# Fitting a nanobody around a redox tryptophan

A tryptophan sits just ahead of the Cys-Ala-Pro-Cys motif in our target, a TlpA family protein disulfide reductase from Bacteroidota. The starting binder, a 126-residue nanobody, is modelled with all three of its CDR loops gathered around that ring.

Target sequence: MKNLFLMLLAASLFVSCGDKVSSKERQQSSVEVEDNQSNYALDVYNFEGFESFLSRKDDKTYVINFWATWCAPCIKELPYFEIVNKKYSGNNVEVILVSLDFPKQYEKKLIPFIEKKKLESKVIALDDPKMNDWIPKIDEDWSGAIPATIIYNKDKSQFYERSFNLEELENELKQFITL

Starting nanobody: EVQLQASGGGLVQAGGSLRLSCAASGRTSGLLIRAWFRQAPGKEREFVTAIRLLTRLASYTDSVKGRFTISRDNAKNTVYLEMNSLKPEDTAVYYCATFSEDGGTTAVDAREVDYWGQGTQVTVSS

In silico complex, binder last:
């Protein structure tokens, strides 16, 4: 799809391209690409910085979901987390989507995905290469497979190494909130 | 150029096991996701599993989770798919795949895959 330009119509018919500009630059289009790459602000944490998201003691219920753009079942369930975040915000529920994408892919894959899907839940990235060290700290039985989810409030916490449909996610969440 | 060599397919009875291998060669630097897809007769090619190399971070489609395990041998630039408790529904051509840093946006669409290996047939008899 995008081409842009590719079509390079590029070369000859630009036309108009008065003087200078068209030196051996690349025009145009190229400029726009750079602008797009730098406009979104993604919060990135190592595990030490991320841990504070797992231990909040306020009155909220947190739904922490570990995902990545290369994880097909993660992508399939994202709409359910978006629904829960919106539907239960009046019950003090906050969804935090934690990307485990490679840092080299933040600009080319992760950020464009967030923008294209218009994700409204908070998205952060966890960038810590010592995964064999921190995965067991999240749950000692976690195999490292994603998707994985933590639901917690100040009183209790539960870890899930599985995907959800909307009903399943709501049923687990309702154990943590007061309606 | 990137080449992916899949092997290990075969005929097995339901309940049996197979191990597939995918050896990668060529310019594989930066290709840090390895995946398996499968295509059953008359169906679209579908995602089975993926692993982030150099880590144990993996993902599995629901129908194989708990039965299939993806692993890697980084010294041989090879990933494996251990398939246990096989069912007739697992019958398919299995393809290994990888994604470039410049490729598509997700792994949910086979059209986003940058490099495919040749397939290896797995047939599970009832």
């Amino acid at each position: 799809m995008k081409n842009l330009f590719l079509m390079l119509l590029a070369a000859s018919l630009f036309v108009s391209c008065g003087d200078k500009v068209s030196s051996k630059e690349r025009q145009q289009s190229s400029v726009e690409v750079e602008d797009n790459q730098s406009n979104y602000a993604l919060d990135v944490y190592n595990f030490e910085g991320f841990e504070s998201f797992l231990s909040r003691k306020d009155d909220k219920t947190y739904v922490i979901n570990f995902w990545a753009t290369w994880c097909a079942p993660c992508i399939k369930e994202l709409p359910y987390f978006e629904i829960v975040n919106k539907k239960y915000s009046g019950n003090n529920v906050e969804v935090i989507l934690v990307s485990l994408d490679f840092p080299k892919q933040y600009e080319k894959k992760l950020i464009p995905f967030i923008e294209k899907k218009k994700l409204e839940s908070k998205v952060i990235a966890l960038d810590d290469p010592k995964m064999n060290d921190w995965i067991p700290k999240i749950d000692e039985d976690w195999s490292g497979a994603i998707p994985a989810t933590i639901i917690y409030n100040k009183d209790k916490s539960q870890f899930y190494e599985r995907s959800f449909n909307l009903e399943e996610l709501e049923n687990e969440l309702k154990q943590f909130i007061t309606l | 150029e990137v080449q992916l060599q899949a092997s290990g397919g075969g005929l097995v009875q339901a309940g049996g096991s197979l191990r597939l291998s995918c050896a990668a060669s060529g310019r594989t630097s930066g290709l840090l996701i390895r995946a398996w897809f499968r295509q059953a007769p008359g169906k679209e090619r579908e995602f089975v599993t993926a692993i982030r190399l150099l880590t144990r971070l993996a993902s599995y489609t629901d129908s194989v989770k708990g039965r299939f395990t993806i692993s890697r041998d980084n010294a041989k630039n090879t990933v494996y798919l251990e398939m246990n408790s096989l069912k007739p529904e697992d019958t398919a051509v299995y393809y290994c795949a990888t994604f470039s840093e410049d490729g598509g946006t997700t792994a949910v669409d086979a059209r986003e895959v940058d490099y495919w290996g040749q397939g290896t047939q797995v047939t599970v008899s009832s």

Every structure and outcome here is computed, so experiments could tell a different story. Each trial mutates the incumbent, the best design so far, and is compared with it. Numbering runs sequentially along each chain, without an antibody scheme.

## 1. What does a charge do at position 108?

V108D replaces a CDR3 valine that rests against the target's Ala72 and Ile75. The result is a large predicted loss, and the nanobody can no longer be placed reliably. A carboxylate probably gives up its water here without finding a polar partner.

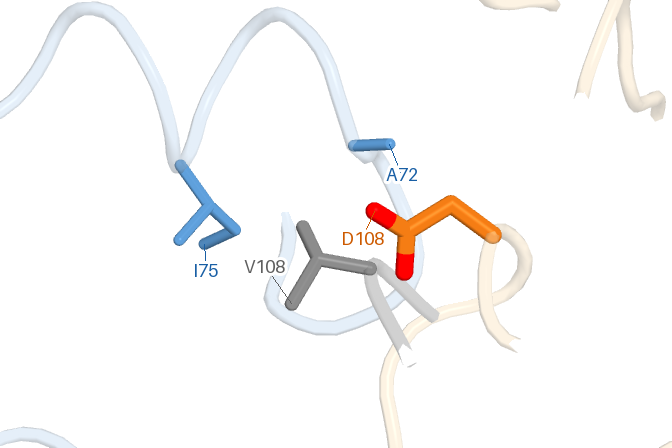
V108D near the target's Ala72 and Ile75, with the old side chain gray, the new one orange and target residues blue. These views use one predicted model apiece and draw its polar contacts as dashes; the text counts only contacts that most of the models share.

## 2. How much does one methylene matter in CDR1?

I33V shortens the binder's Ile33, which leans on the target's Trp70 and Phe102. Predicted binding is weaker. Valine still reaches both rings, though perhaps less snugly. Among other shifts, the binder's Arg56 and Val108 lose touch with the target's Ile135 and Ala72, respectively.

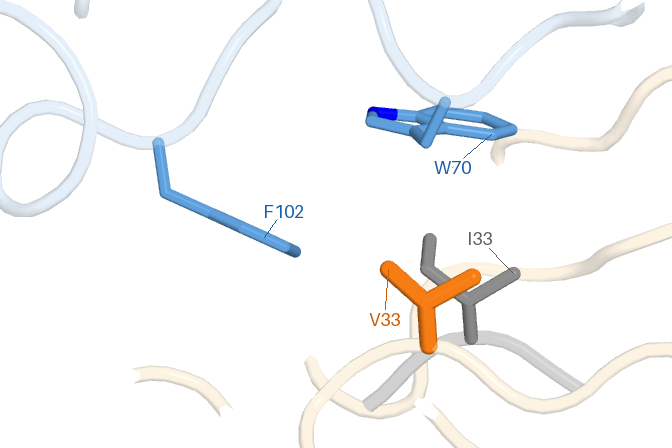
I33V beside the target's Trp70 and Phe102.

## 3. How does CDR3 take a shorter acid and a branched side chain?

E101D/G103I changes Glu101, which lies against the target's Lys104, and Gly103, which grazes its Lys109. The pair is predicted to impair binding severely, leaving no dependable model of the complex. Lost reach or a stiffer loop could be responsible.

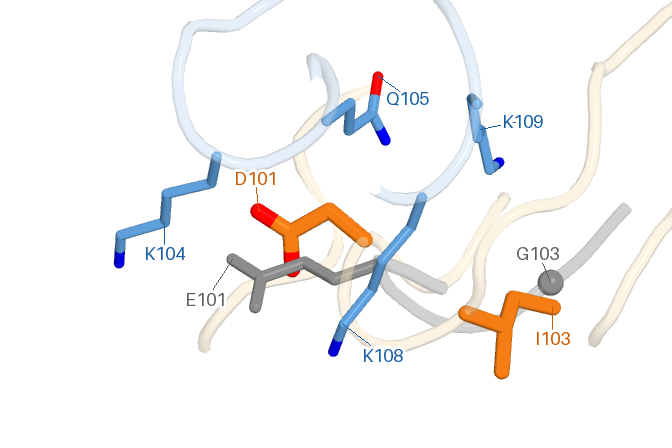
E101D/G103I with the target's Lys104, Gln105, Lys108 and Lys109.

## 4. What if position 106 is more hydrophobic?

T106I removes the hydroxyl from a CDR3 residue that touches the target's Phe113. The predicted effect is negative. Isoleucine keeps that contact and adds the target's Ile75, while the binder's Arg56 slips off the target's Ile135. An extra hydrophobic contact need not improve the overall fit.

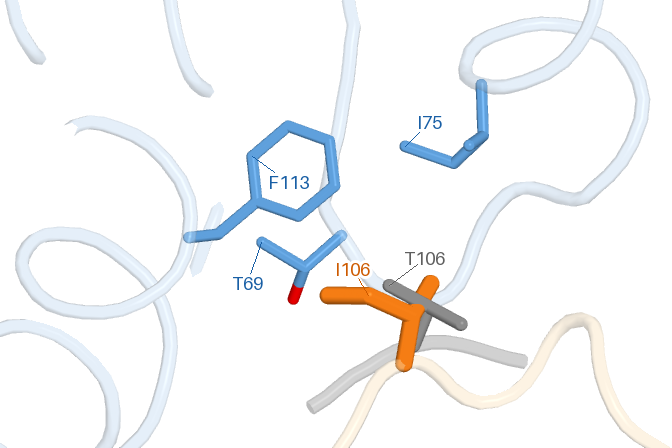
T106I among the target's Thr69, Ile75 and Phe113.

## 5. What happens when positions 59 and 101 change together?

S59M/E101T replaces CDR2's Ser59, which sits against the target's Cys71 and hydrogen-bonds to the backbone of its Ile146, along with Glu101, the neighbor of the target's Lys104. Predicted binding is far weaker, with no trustworthy pose. A hydroxyl and a charge go at once, so their effects cannot be separated here.

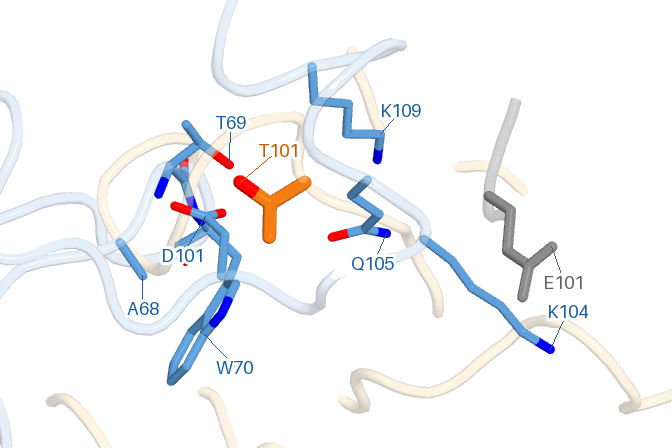
E101T near the target's Trp70, Lys104, Gln105 and Lys109.

## 6. How does a ring fare at position 59?

S59F alone swaps that serine, beside the target's Cys71 and Ile146, for phenylalanine. It brings a large predicted loss, and the binding mode becomes uncertain. The ring is probably too bulky, and it cannot make serine's hydrogen bond.

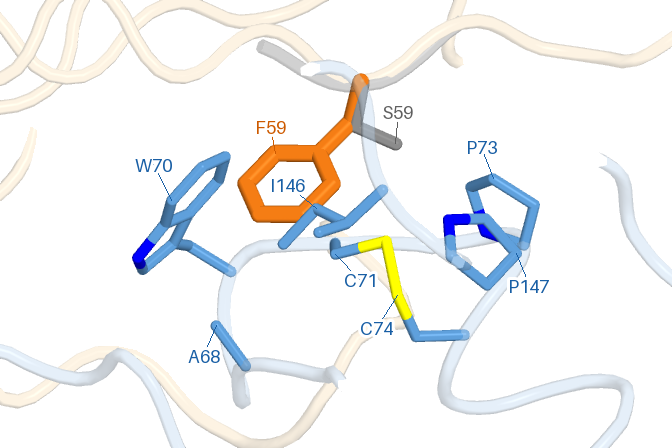
S59F with the target's Trp70, Cys71, Pro73 and Ile146.

## 7. Does length matter at position 108?

V108M lengthens the binder's side chain facing the target's Ala72 and Ile75. The predicted effect is strongly negative, with no reliable placement. Since aspartate also fares badly, this spot seems to need valine's compact shape as well as its nonpolar character.

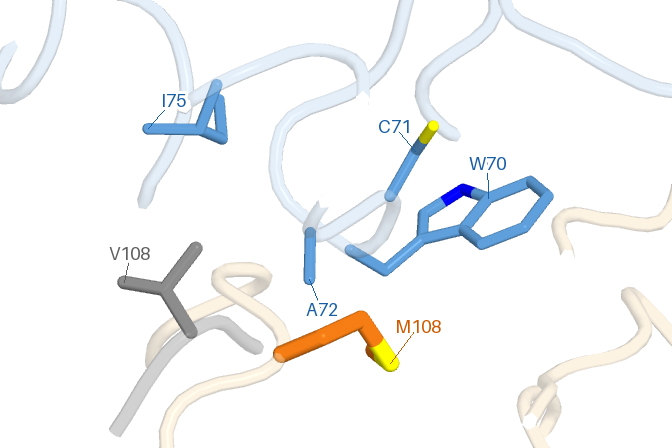
V108M beside the target's Trp70, Cys71, Ala72 and Ile75.

## 8. What do two hydroxyl-bearing residues do in CDR2?

L54Y/A58T changes Leu54, which has no lasting contact with the target, and Ala58, whose backbone hydrogen-bonds to the backbone of the target's Gly144 and Ile146. The outcome is a large predicted gain, and this design becomes the incumbent.

Thr58 keeps the same bonds and Tyr54 finds no regular partner, so the contacts do not explain the result. Threonine favors extended backbones and might steady the pairing, but neither mutation is tested alone.

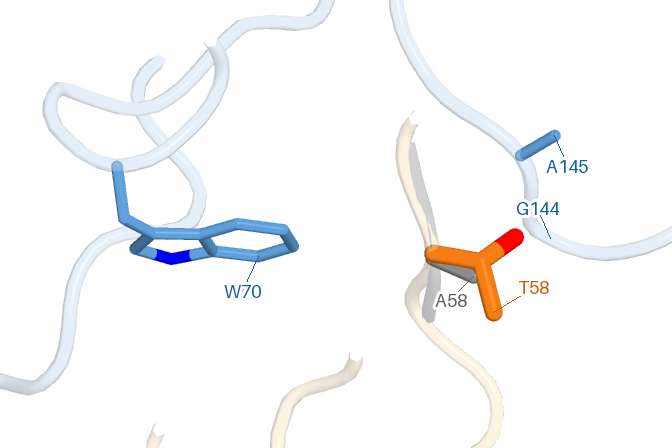
A58T alongside the target's Trp70, Gly144 and Ala145.

## 9. How does leucine compare with serine at position 59?

S59L puts a branched hydrocarbon in place of the binder's serine, which still meets the target's Cys71 and the backbone of its Ile146. Predicted binding is much weaker, and no convincing complex emerges. As with phenylalanine, crowding is a likely cause.

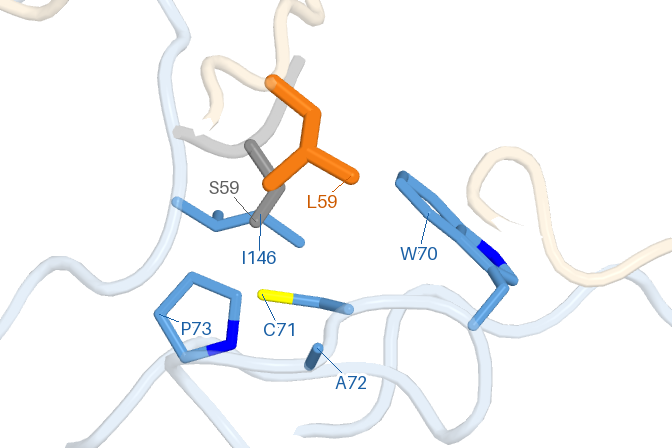
S59L near the target's Trp70, Cys71, Pro73 and Ile146.

## 10. What does methionine do there by itself?

S59M offers a more flexible replacement for the serine next to the target's Cys71 and Ile146. It is predicted to impair binding greatly, with the pose left unresolved. Flexibility apparently cannot offset bulk, and this mutation may have been enough to account for trial 5.

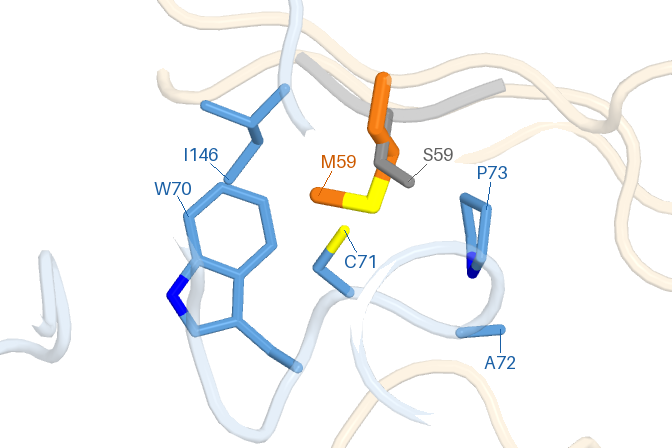
S59M near the target's Trp70, Cys71, Pro73 and Ile146.

## 11. What follows from removing a methyl group in CDR3?

A107G strips the side chain from Ala107, which in the incumbent touches the target's Ile75. Predicted binding is stronger, and the mutation is carried forward. Gly107 only brushes the target's Thr69, so added contact is an unlikely explanation. Glycine may instead let the loop settle into a less strained shape.

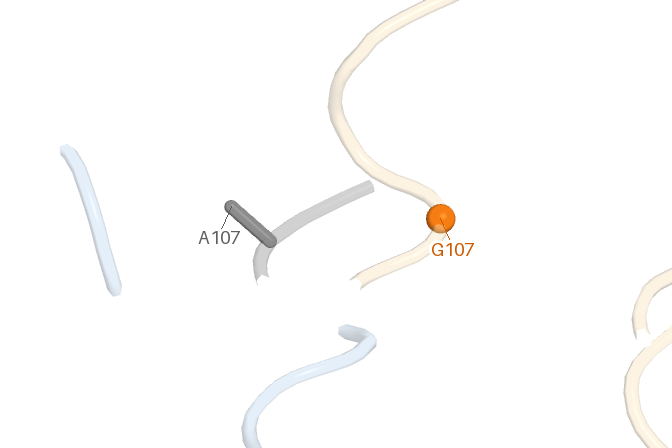
A107G, with no target residue close enough to be drawn.

## 12. How much does a lightly engaged aspartate matter?

D102I replaces CDR3's Asp102, which forms a salt bridge with the target's Lys108 in the starting design but now only skims that lysine and Lys104. There is a large predicted loss, and the nanobody's position becomes doubtful. Charge acts at a distance, so an acid may help near these lysines even without close contact.

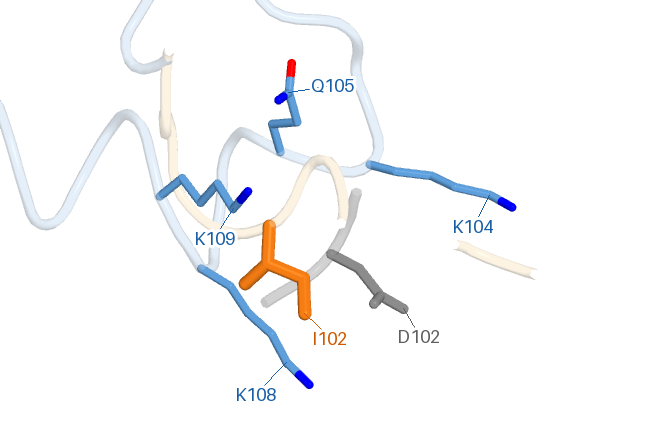
D102I facing the target's Lys104, Gln105, Lys108 and Lys109.

## 13. What if position 59 has no side chain?

S59G removes the binder's side chain that rests on the target's Cys71. The predicted effect is negative, though milder than with the bulky replacements. Gly59 makes only glancing contact with the target's Trp70 and Ile146. The binder's Arg52 leaves Trp70, and its Arg56 picks up the target's Ser143 and Gly144. Glycine seems to fit but leave the space underfilled.

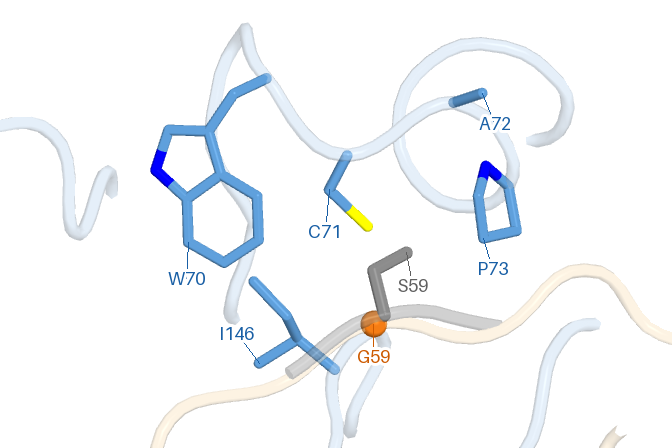
S59G with the target's Trp70, Cys71, Pro73 and Ile146.

## 14. How does a small acid behave at position 59?

S59D brings a negative charge to the binder position beside the target's Cys71. Predicted binding is far weaker, with no credible pose. Aspartate is only modestly larger than serine, but its charge is probably costly to bury in so tight a space.

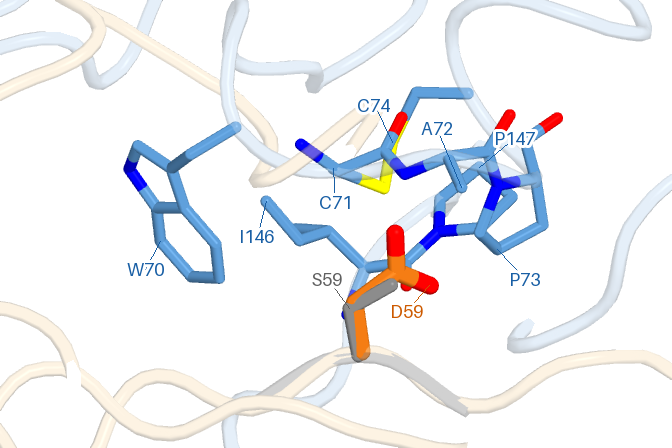
S59D near the target's Cys71, Pro73, Cys74 and Ile146.

## 15. What do lysine at 52 and glutamine at 103 change?

R52K/G103Q alters CDR2's Arg52, which lies on the target's Trp70 and Phe102, and CDR3's Gly103, which grazes the target's Lys108 and Lys109. The pair gives a large predicted loss, and the nanobody shifts on the target.

Lys52 keeps both aromatic contacts and hydrogen-bonds to the backbone of the target's Leu100, while Gln103 just reaches Lys109. Arginine's flat end may suit the rings better, or the loop may need glycine, which trial 3 also removes.

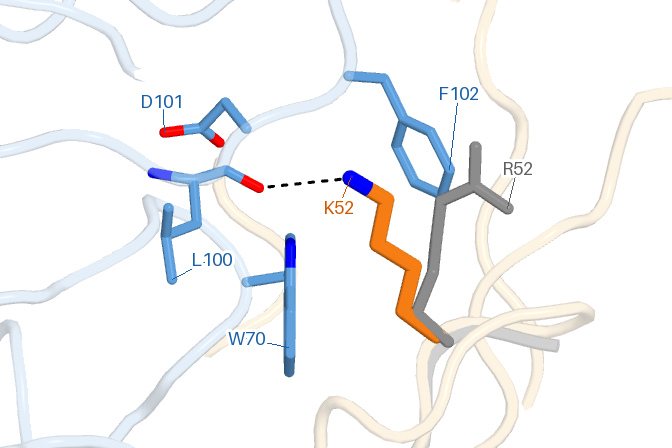
R52K among the target's Trp70, Leu100, Asp101 and Phe102.

## 16. How does CDR3 respond to two nonpolar swaps?

S100G/E101L replaces Ser100, whose backbone hydrogen-bonds to the target's Lys109, and Glu101, now against the target's Lys104 and Gln105. The predicted effect is strongly negative, and the complex cannot be modelled reliably. Leucine seems a poor match for these polar neighbors, though glycine could also loosen the loop.

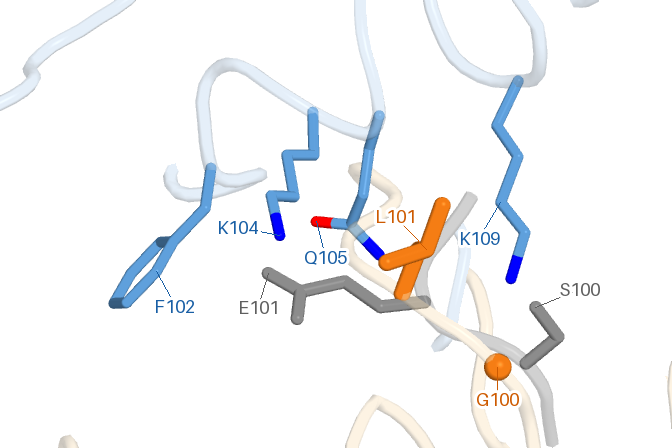
S100G/E101L with the target's Phe102, Lys104, Gln105 and Lys109.

## 17. What happens at the margins of the interface?

L32D/F99W changes CDR1's Leu32, which by now has no consistent target contact, and CDR3's Phe99, which brushes the target's Lys109. The pair is predicted to improve binding and joins the incumbent.

Asp32 makes no lasting contact either, while Trp99 lightly touches the target's Trp70 and Lys109. The acid may suit solvent better than leucine, or the larger ring may support the loop. The contacts do not settle which.

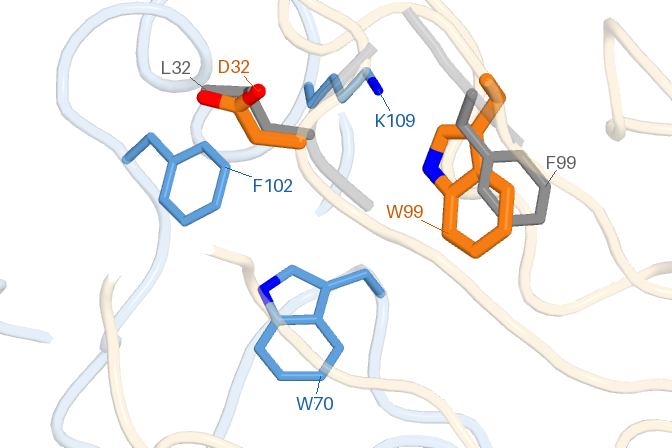
L32D/F99W near the target's Trp70, Phe102 and Lys109.

## 18. What does serine at 55 do alongside aspartate at 59?

T55S/S59D changes CDR2's Thr55, which touches the target's Met131, and Ser59, which touches its Cys71. A large predicted loss follows, without a dependable pose. S59D alone does the same in trial 14, so little can be inferred about T55S.

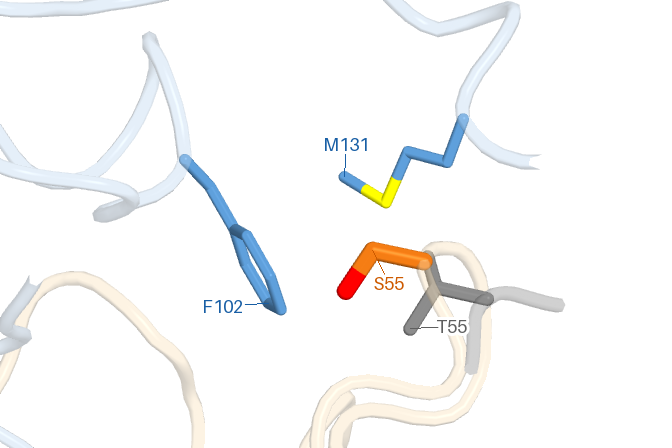
T55S beside the target's Phe102 and Met131.

## What the target wants from a binder

The best design comes from trial 17 and carries L32D/L54Y/A58T/F99W/A107G. Its interface is modelled with confidence, and its predicted binding is far stronger than that of the starting nanobody.

Final nanobody: EVQLQASGGGLVQAGGSLRLSCAASGRTSGLDIRAWFRQAPGKEREFVTAIRLYTRLTSYTDSVKGRFTISRDNAKNTVYLEMNSLKPEDTAVYYCATWSEDGGTTGVDAREVDYWGQGTQVTVSS

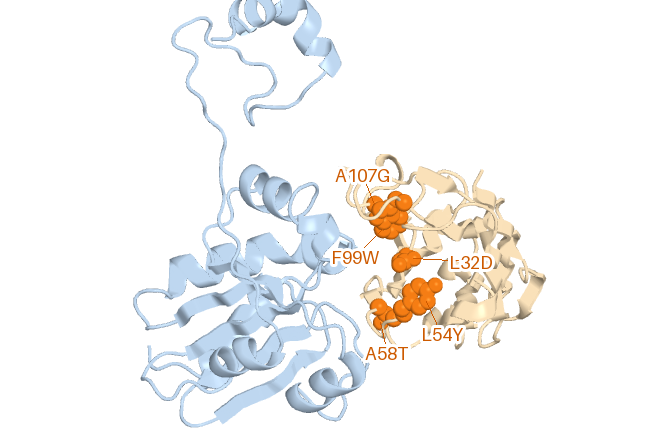
The final complex, with the target pale blue, the binder pale orange and side chains that differ from the start as orange spheres.

The predictions favor a close fit around the target's Trp70, supplied by the binder's Ile33, Ala50, Arg52, Leu57 and Val108. Isoleucine is preferred to valine at 33, and valine to a longer or charged residue at 108. Binder position 59, against the target's Cys71, favors small, neutral serine over every replacement tried.

CDR2 also pairs its backbone at Thr58 with the target's Gly144 and Ile146, while Thr55 and Arg56 cover the target's Met131 and Ile135. The framework contributes too, though its contacts go untested: Phe47 meets the target's Ala72 and Pro73, Asp62 hydrogen-bonds to its Ser163, and Lys65 forms a salt bridge with its Glu161.

Facing the target's lysines, the predictions favor keeping the binder's Asp102 and, less certainly, Glu101 and Gly103, which change only in pairs. Glycine is preferred to alanine at 107. Overall, they argue against adding bulk or charge beside the target's redox motif, and they favor exploring residues whose side chains make little direct contact, provided the acids in CDR3 stay.